The target's N-terminal methionine lay in the midst of the site, between a hydrophobic helix end and a strand flanked by acidic residues. The target was a bacterial protein with a dinitrogenase iron-molybdenum cofactor biosynthesis domain, and the binder was a nanobody, numbered here sequentially along its chain. All structures and effects on binding were a prediction model's estimates, and none was measured.

Target: MKIAVAAVGKDPISEISPRSGRSKFYLIFDDRVNLLEVLSNPFSRGGGGAGFGVAKMLADKKVDIVIGNQKGEHFEEALQARGIEYYQMTGAAKDAVALILGTEKKKEA

Starting nanobody: QVQLQESGGGLVQPGGSLRLSCAASGTVFSGHAMGWYRQAPGKERELVASIFSNGRTSYAESVEGRFTISRDNVKNTLYLQMNSLKPEDTAMYYCRDFRTMSWGQGTQVTVSS

Predicted starting complex, target first:
Amino acid sequence: MKIAVAAVGKDPISEISPRSGRSKFYLIFDDRVNLLEVLSNPFSRGGGGAGFGVAKMLADKKVDIVIGNQKGEHFEEALQARGIEYYQMTGAAKDAVALILGTEKKKEA
Amino acid sequence: QVQLQESGGGLVQPGGSLRLSCAASGTVFSGHAMGWYRQAPGKERELVASIFSNGRTSYAESVEGRFTISRDNVKNTLYLQMNSLKPEDTAMYYCRDFRTMSWGQGTQVTVSS
């Protein structure tokens, strides 16, 4: 299972981008929260249709889930057409992946 | 609130089979990703199988070809068919709903001669 995060930077602790289809980077994690790959977004500064190009790029990387900060109706639709699920979350990229996977570190009270 | 309840665990000999079930309540099951995890004593919980909204499945290398994830959207039930079981498959098995981030309470699988 591969999870991609639309991120403002290349670091696993980078914030999830407020512009999910136009983020500068996509961080691809495995199911153990290891960073497998960092993709630069060639569509981040383009006109309309960036979400379609990103969806194709992530599908070619065999991404199963995309995490973003903003629900973009066209971007989410483009992902779903390729069998990729979209989850809307905020915070650091690595933390969001861990939360979805249920592998986050718990502190006992 | 989503509630998940696993069942079907037990004691089985090496090479045997078990079918785990996960019944969901409090939500509509279809349309989002679900998975099976396991946790052996002293080890971290690990994802062994996933099923996505489009029916695509994914498996850990250690179980591929032996385990099959499936679901019944009418019964709101997730399944794990486990064949050719090995002692290293001994663990507590948990169902997870990735969208709601919910866990079940687990069902024990013990593979021992």
């Amino acid at each position: 299972m591969k999870i991609a995060v639309a991120a403002v930077g290349k670091d696993p602790i980078s914030e999830i981008s407020p512009r999910s289809g136009r983020s500068k980077f996509y961080l691809i994690f495995d199911d153990r929260v290891n960073l497998l790959e960092v993709l630069s977004n060639p569509f981040s500064r383009g006109g309309g249709g960036a979400g379609f190009g990103v969806a194709k790029m992530l599908a070619d990387k065999k991404v199963d889930i995309v995490i973003g900060n903003q629900k973009g109706e066209h971007f989410e639709e483009a992902l779903q057409a390729r069998g990729i699920e979209y989850y809307q979350m905020t915070g650091a990229a690595k933390d969001a992946v861990a939360l979805i996977l249920g592998t986050e570190k718990k502190k006992e009270a | 609130q989503v509630q998940l309840q696993e069942s079907g665990g037990g004691l089985v000999q090496p090479g045997g089979s078990l079918r785990l079930s996960c019944a969901a309540s409090g939500t509509v099951f279809s349309g989002h990703a679900m998975g099976w995890y396991r946790q052996a004593p002293g080890k971290e919980r690990e994802l062994v199988a996933s099923i996505f909204s489009n029916g695509r499945t994914s498996y850990a290398e250690s179980v591929e070809g032996r385990f099959t994830i499936s679901r019944d959207n009418v019964k709101n039930t997730l399944y794990l068919q486990m064949n050719s079981l090995k002692p290293e498959d001994t663990a507590m098995y948990y169902c997870r709903d990735f969208r709601t981030m919910s866990w079940g309470q687990g069902t024990q699988v013990t593979v021992s001669s």

The first variant combined R56Y in CDR2 with R96Y in CDR3. Once these were introduced, the predicted interaction weakened sharply. R56 had formed a salt bridge with target D64 and a hydrogen bond to the target's G83 backbone, while R96 had bonded to the backbone of target L99 and I100. The variant could not be placed reliably, and the two edits' effects could not be separated.

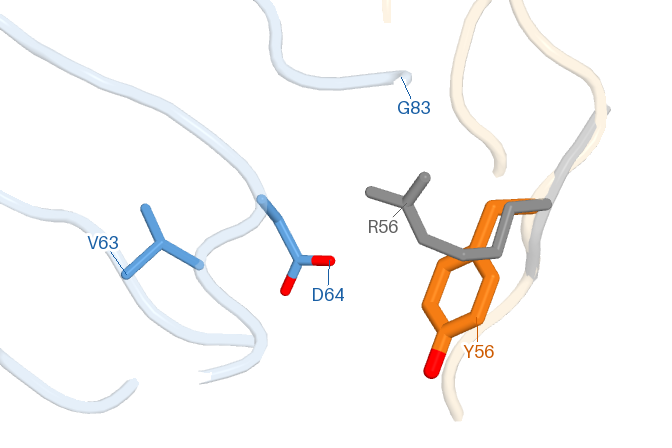
R56Y overlaid on the earlier pose near target V63, D64 and G83, with the old side chain gray, the new one orange and target residues blue. These views use one predicted model apiece and draw its polar contacts as dashes; only those that persist from model to model count as bonds in the text.

Against the target, the CDR3 variant with F98Y and R99L was predicted to perform far worse than the starting design. F98 had rested against target M1, I100 and L101, whereas tyrosine lay against target Y87, as did the new leucine. The added hydroxyl may have suited the hydrophobic patch poorly, though the lost charge could also have mattered.

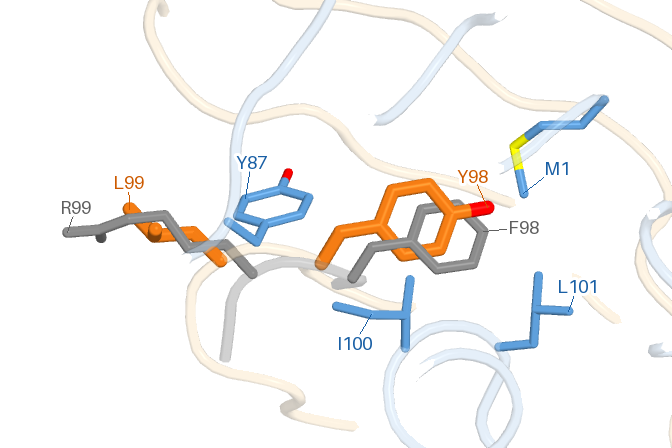
F98Y and R99L with target M1, Y87, I100 and L101.

With A33P in CDR1, predicted binding weakened. The alanine's backbone hydrogen bond to target E85 gave way to simple packing, although binder S53 gained a bond to that glutamate. Proline has no backbone NH to donate, which may explain the cost.

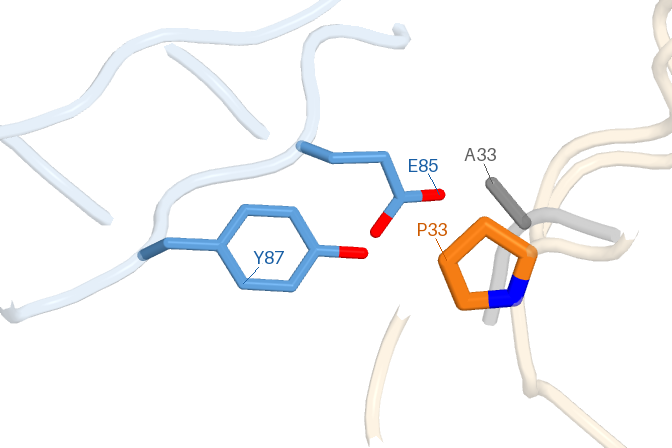
A33P with target E85 and Y87.

The R56M form performed far worse in the model than the starting design. Methionine kept a long, flexible chain but offered neither a charge for target D64 nor a donor for the target's G83 backbone, and no dependable pose emerged. This single edit pointed to the arginine's charged tip as an anchor.

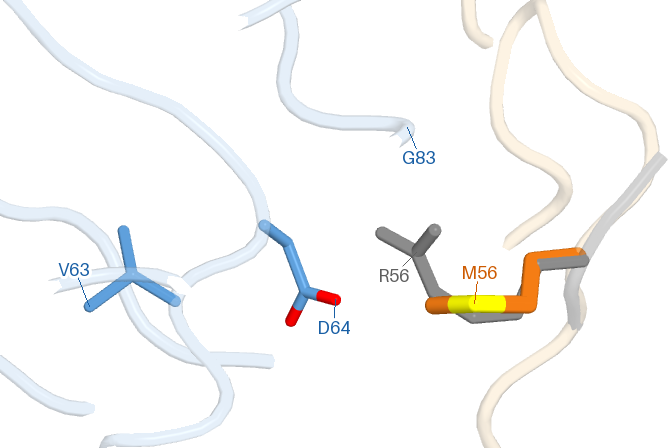
R56M overlaid on the earlier pose near target V63, D64 and G83.

After S53D in CDR2, the computed affinity was much lower. S53 had bonded through its backbone to target E85, and the variant had no convincing placement. An aspartate beside that glutamate was probably repelled.

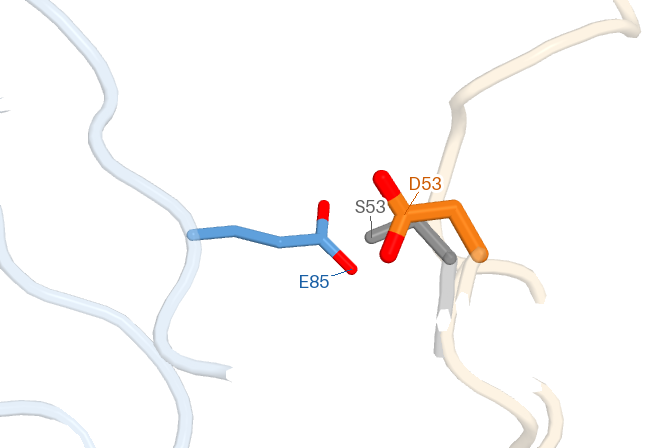
S53D overlaid on the earlier pose near target E85.

Relative to the starting design, V28T in CDR1 with M101L in CDR3 was predicted to favor complex formation. Position 28 made no lasting contact either way. Leucine kept the methionine's packing on target L99 and I100 but no longer reached target M89, while binder S53 gained a hydrogen bond to target E85. The contacts did not clearly explain the gain. Both edits were carried forward.

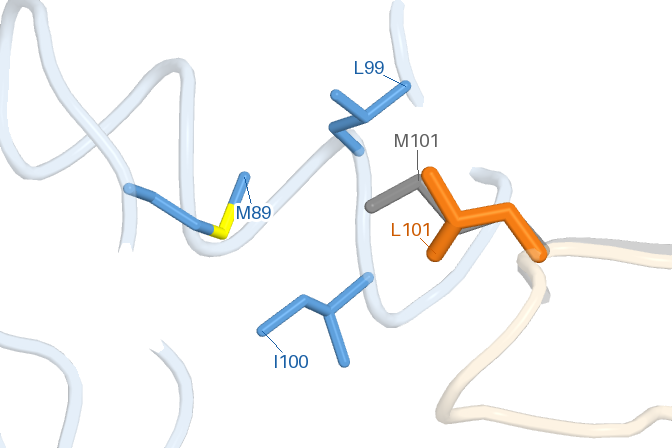
M101L with target M89, L99 and I100.

Once N54S was introduced in CDR2, the modelled interaction persisted essentially unaltered. Asparagine had only grazed target G83, and serine made no consistent contact, so there was apparently little to lose. N54 was retained.

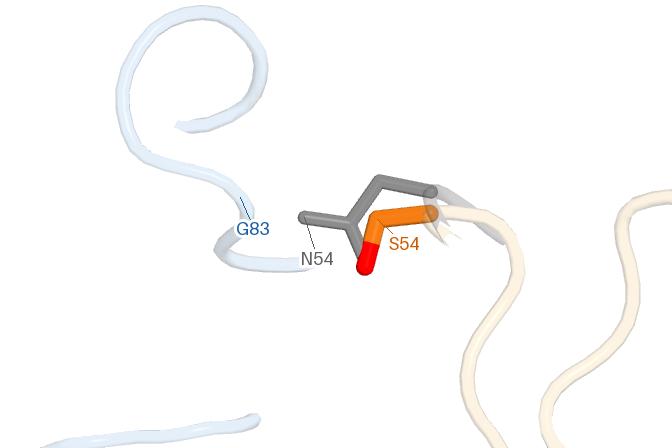
N54S with target G83.

A33P, tried again on the updated background, was predicted to perform worse than the best design so far. Both alanine and proline packed against target E85 here, but binder F98 and R99 lost their packing on target Y87, and F98 formed a backbone bond to it instead. Proline's rigid ring may have disturbed the fit along this strand.

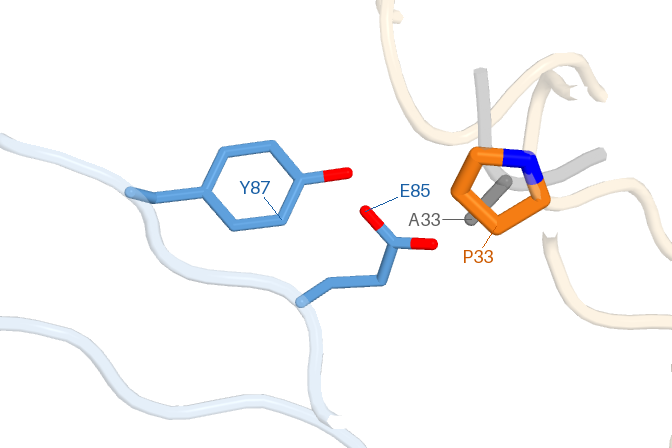
A33P in the updated design, with target E85 and Y87.

With R96S and R99W together in CDR3, predicted binding weakened greatly. R96 had bonded to the backbone of target L99 and I100, R99 had lain against target Y87, and the variant found no credible pose. Serine was probably too short to reach the helix end, but the bulky tryptophan could also have been responsible.

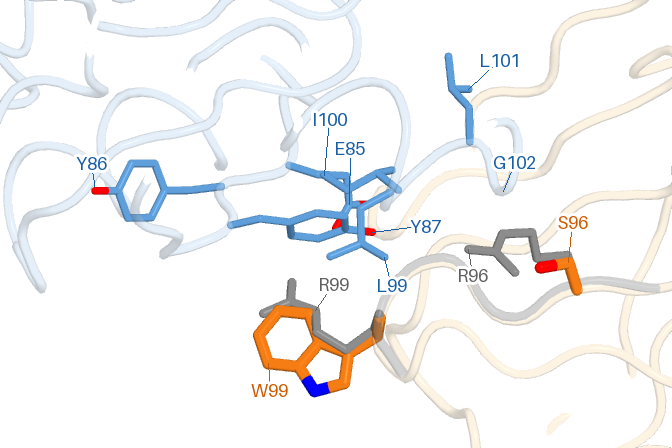
R96S and R99W overlaid on the earlier pose near target E85 to Y87 and L99 to G102.

The form carrying F52Y in CDR2 and R99K in CDR3 performed on a par with the best design so far in the prediction. Tyrosine still covered target M1 and D64, and touched target E85 in place of I65. Lysine only brushed target Y87 but preserved the positive charge. Neither conservative edit was kept.

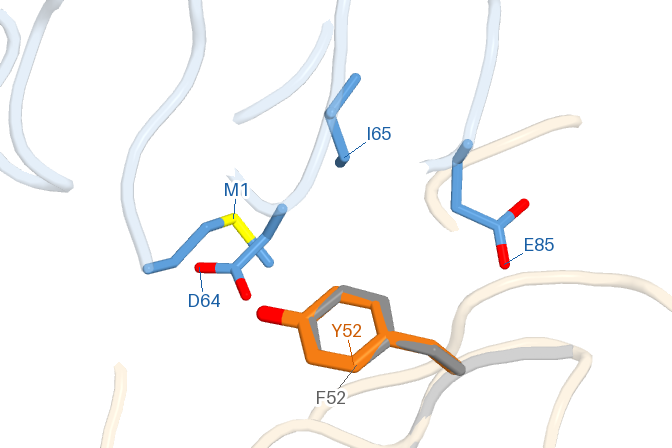
F52Y with target M1, D64, I65 and E85.

After G31W in CDR1 and R56V in CDR2, the expected affinity was far lower. Tryptophan found no stable contact where glycine had skimmed target E85, and valine lost the arginine's links to target D64 and G83. Given the result for R56M, losing the arginine was the likelier cause.

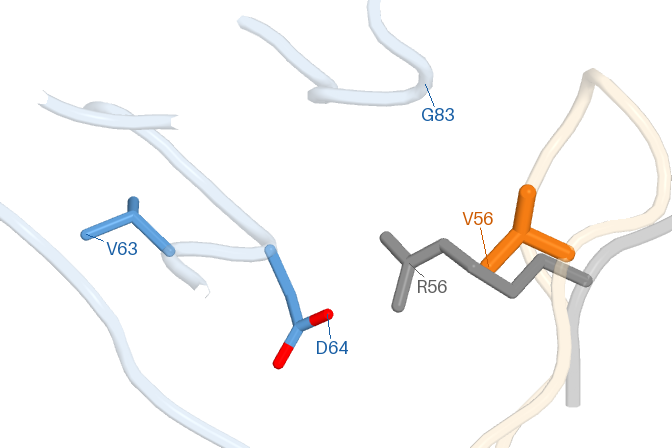
R56V with target V63, D64 and G83.

Relative to the best design so far, S58R in CDR2 seemed in the model to favor complex formation. Serine had scarcely reached target M1. Arginine stretched to a hydrogen bond with the target's K62 backbone, lay along target D64 and formed a salt bridge with it. A second positive partner evidently suited this acidic spot, and the edit was carried forward.

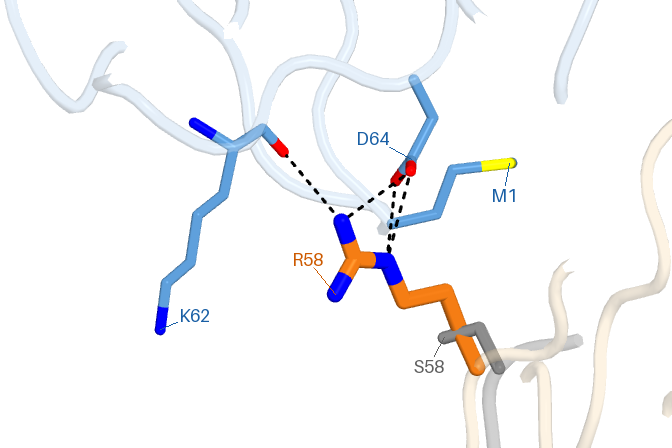
S58R with target M1, K62 and D64.

Once R99G was introduced, the predicted interaction weakened. Packing against target Y87 all but vanished, and a new backbone bond from binder A33 to that tyrosine did not compensate. Glycine removed both bulk and charge, and may also have loosened CDR3.

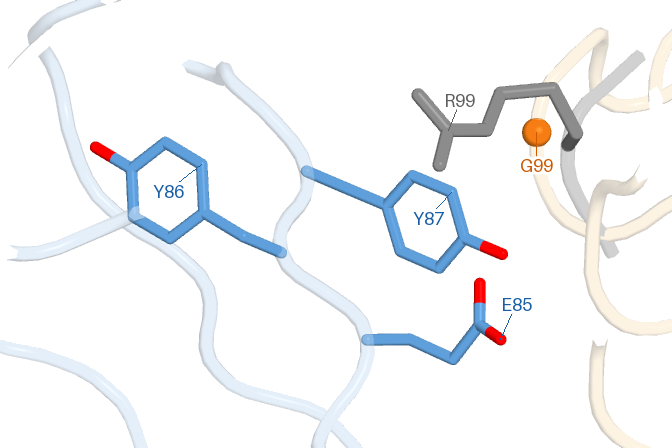
R99G with target E85, Y86 and Y87.

Against the target, the G31T variant was computed to perform about as well as the best design so far. Threonine, like glycine, made only glancing contact with target E85, as might be expected at the rim of the interface. It was not adopted.

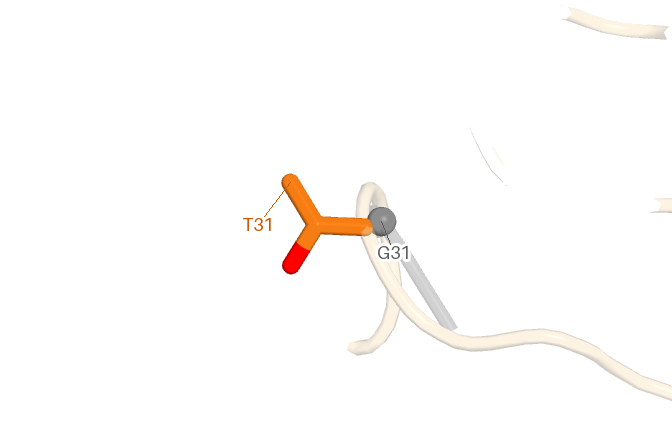
G31T, with no target residue close enough to be drawn.

With S53L, modelled binding held steady. Leucine kept the backbone bond to target E85 and traded the serine's side-chain bond for packing against target Q80 and E85. Since this larger residue fitted, the earlier penalty for aspartate more likely reflected charge than size. S53 stayed.

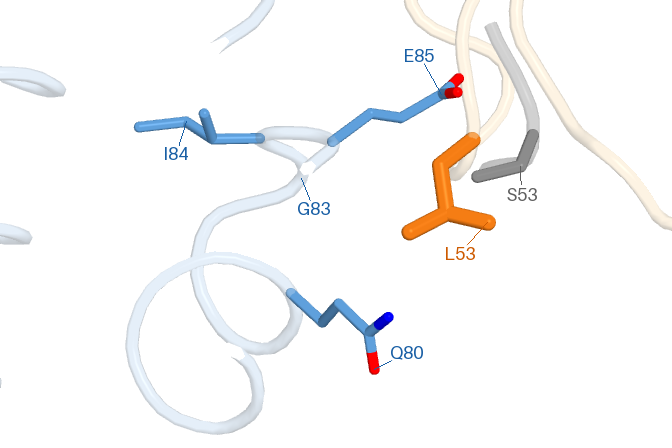
S53L with target Q80, G83, I84 and E85.

The R99P form was predicted to perform worse than the best design so far. Proline still packed against target Y87, so that contact alone seemed insufficient. Along with the glycine and lysine variants, this suggested a preference for a long, positive side chain near target E85, though proline could also have strained the loop.

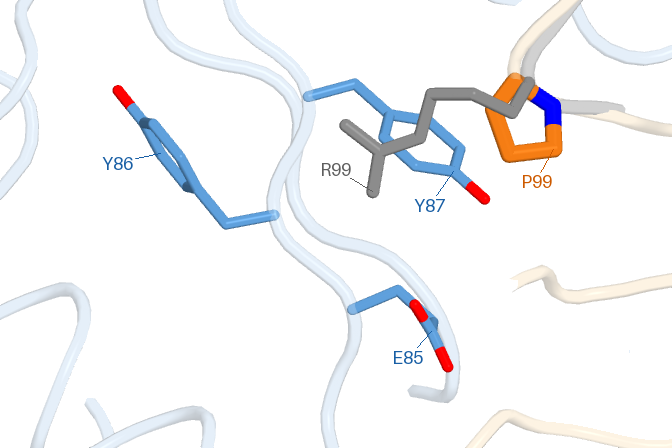
R99P with target E85, Y86 and Y87.

After F52A in CDR2 and L101R in CDR3, the computed affinity was higher. Phenylalanine had covered target M1, D64, I65 and E85, whereas alanine touched only D64. Binder R56 gained a bond to the target's K62 backbone and N54 settled against target G83, while S53 exchanged its hydrogen bonds to target E85 for packing. R101 lay on target L99 and I100 as leucine had. Removing the ring may have let CDR2 reseat, but neither edit was tested alone. Both were carried forward.

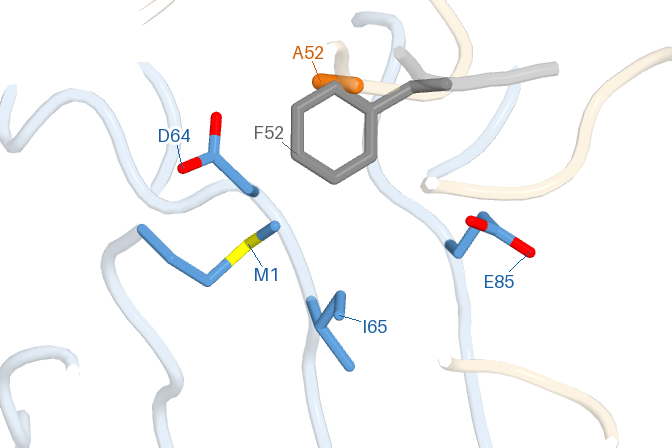
F52A with target M1, D64, I65 and E85.

Relative to the best design so far, F98V with R99N was predicted to strongly disfavor complex formation. F98 had covered target M1, I100 and L101, and R99 by now formed a salt bridge with target E85 as well as packing on and backbone-bonding to target Y87. The variant could not be positioned with any certainty. Valine probably underfilled the patch and asparagine lacked the charge, but their shares were unresolved.

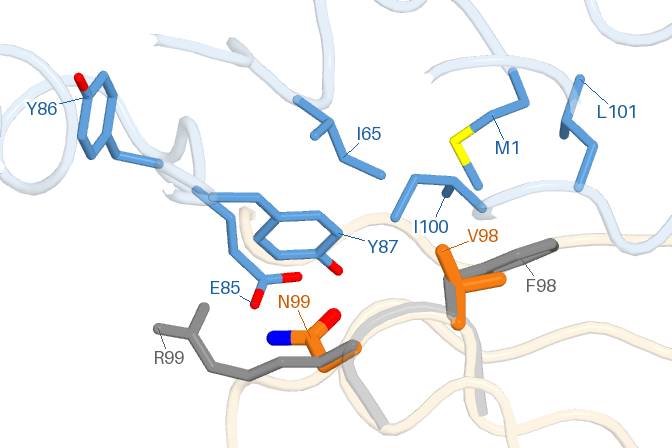
F98V and R99N overlaid on the earlier pose near target M1, I65, E85 to Y87, I100 and L101.

The best design overall carried V28T, F52A, S58R and M101R, the last reached by way of leucine. It was predicted to bind far better than the starting nanobody, with a confidently modelled interface.

Final nanobody: QVQLQESGGGLVQPGGSLRLSCAASGTTFSGHAMGWYRQAPGKERELVASIASNGRTRYAESVEGRFTISRDNVKNTLYLQMNSLKPEDTAMYYCRDFRTRSWGQGTQVTVSS

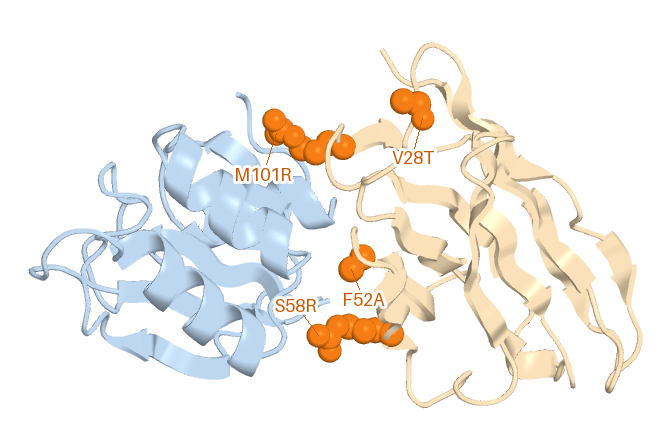
The final complex, with the target pale blue, the binder pale orange and side chains that differ from the start as orange spheres.

The predictions favored long, positive side chains facing the target's acidic residues: arginines at binder positions 56 and 58 for target D64 and the K62 backbone, and another at 99 for target E85 and Y87. At the helix end, the favored designs kept binder R96 bonded to the backbone of target L99 and I100, and F98 on the hydrophobic patch of target M1, I100 and L101, although neither was changed alone. Framework Y37, L47 and W103 supported these contacts. Binder position 101 accepted leucine or arginine against the helix, position 52 needed no aromatic ring, and 31, 53 and 54 tolerated modest neutral changes. The predictions disfavored replacing R56 with an uncharged residue, an acid at 53 beside target E85, proline at 33 or 99, and glycine at 99.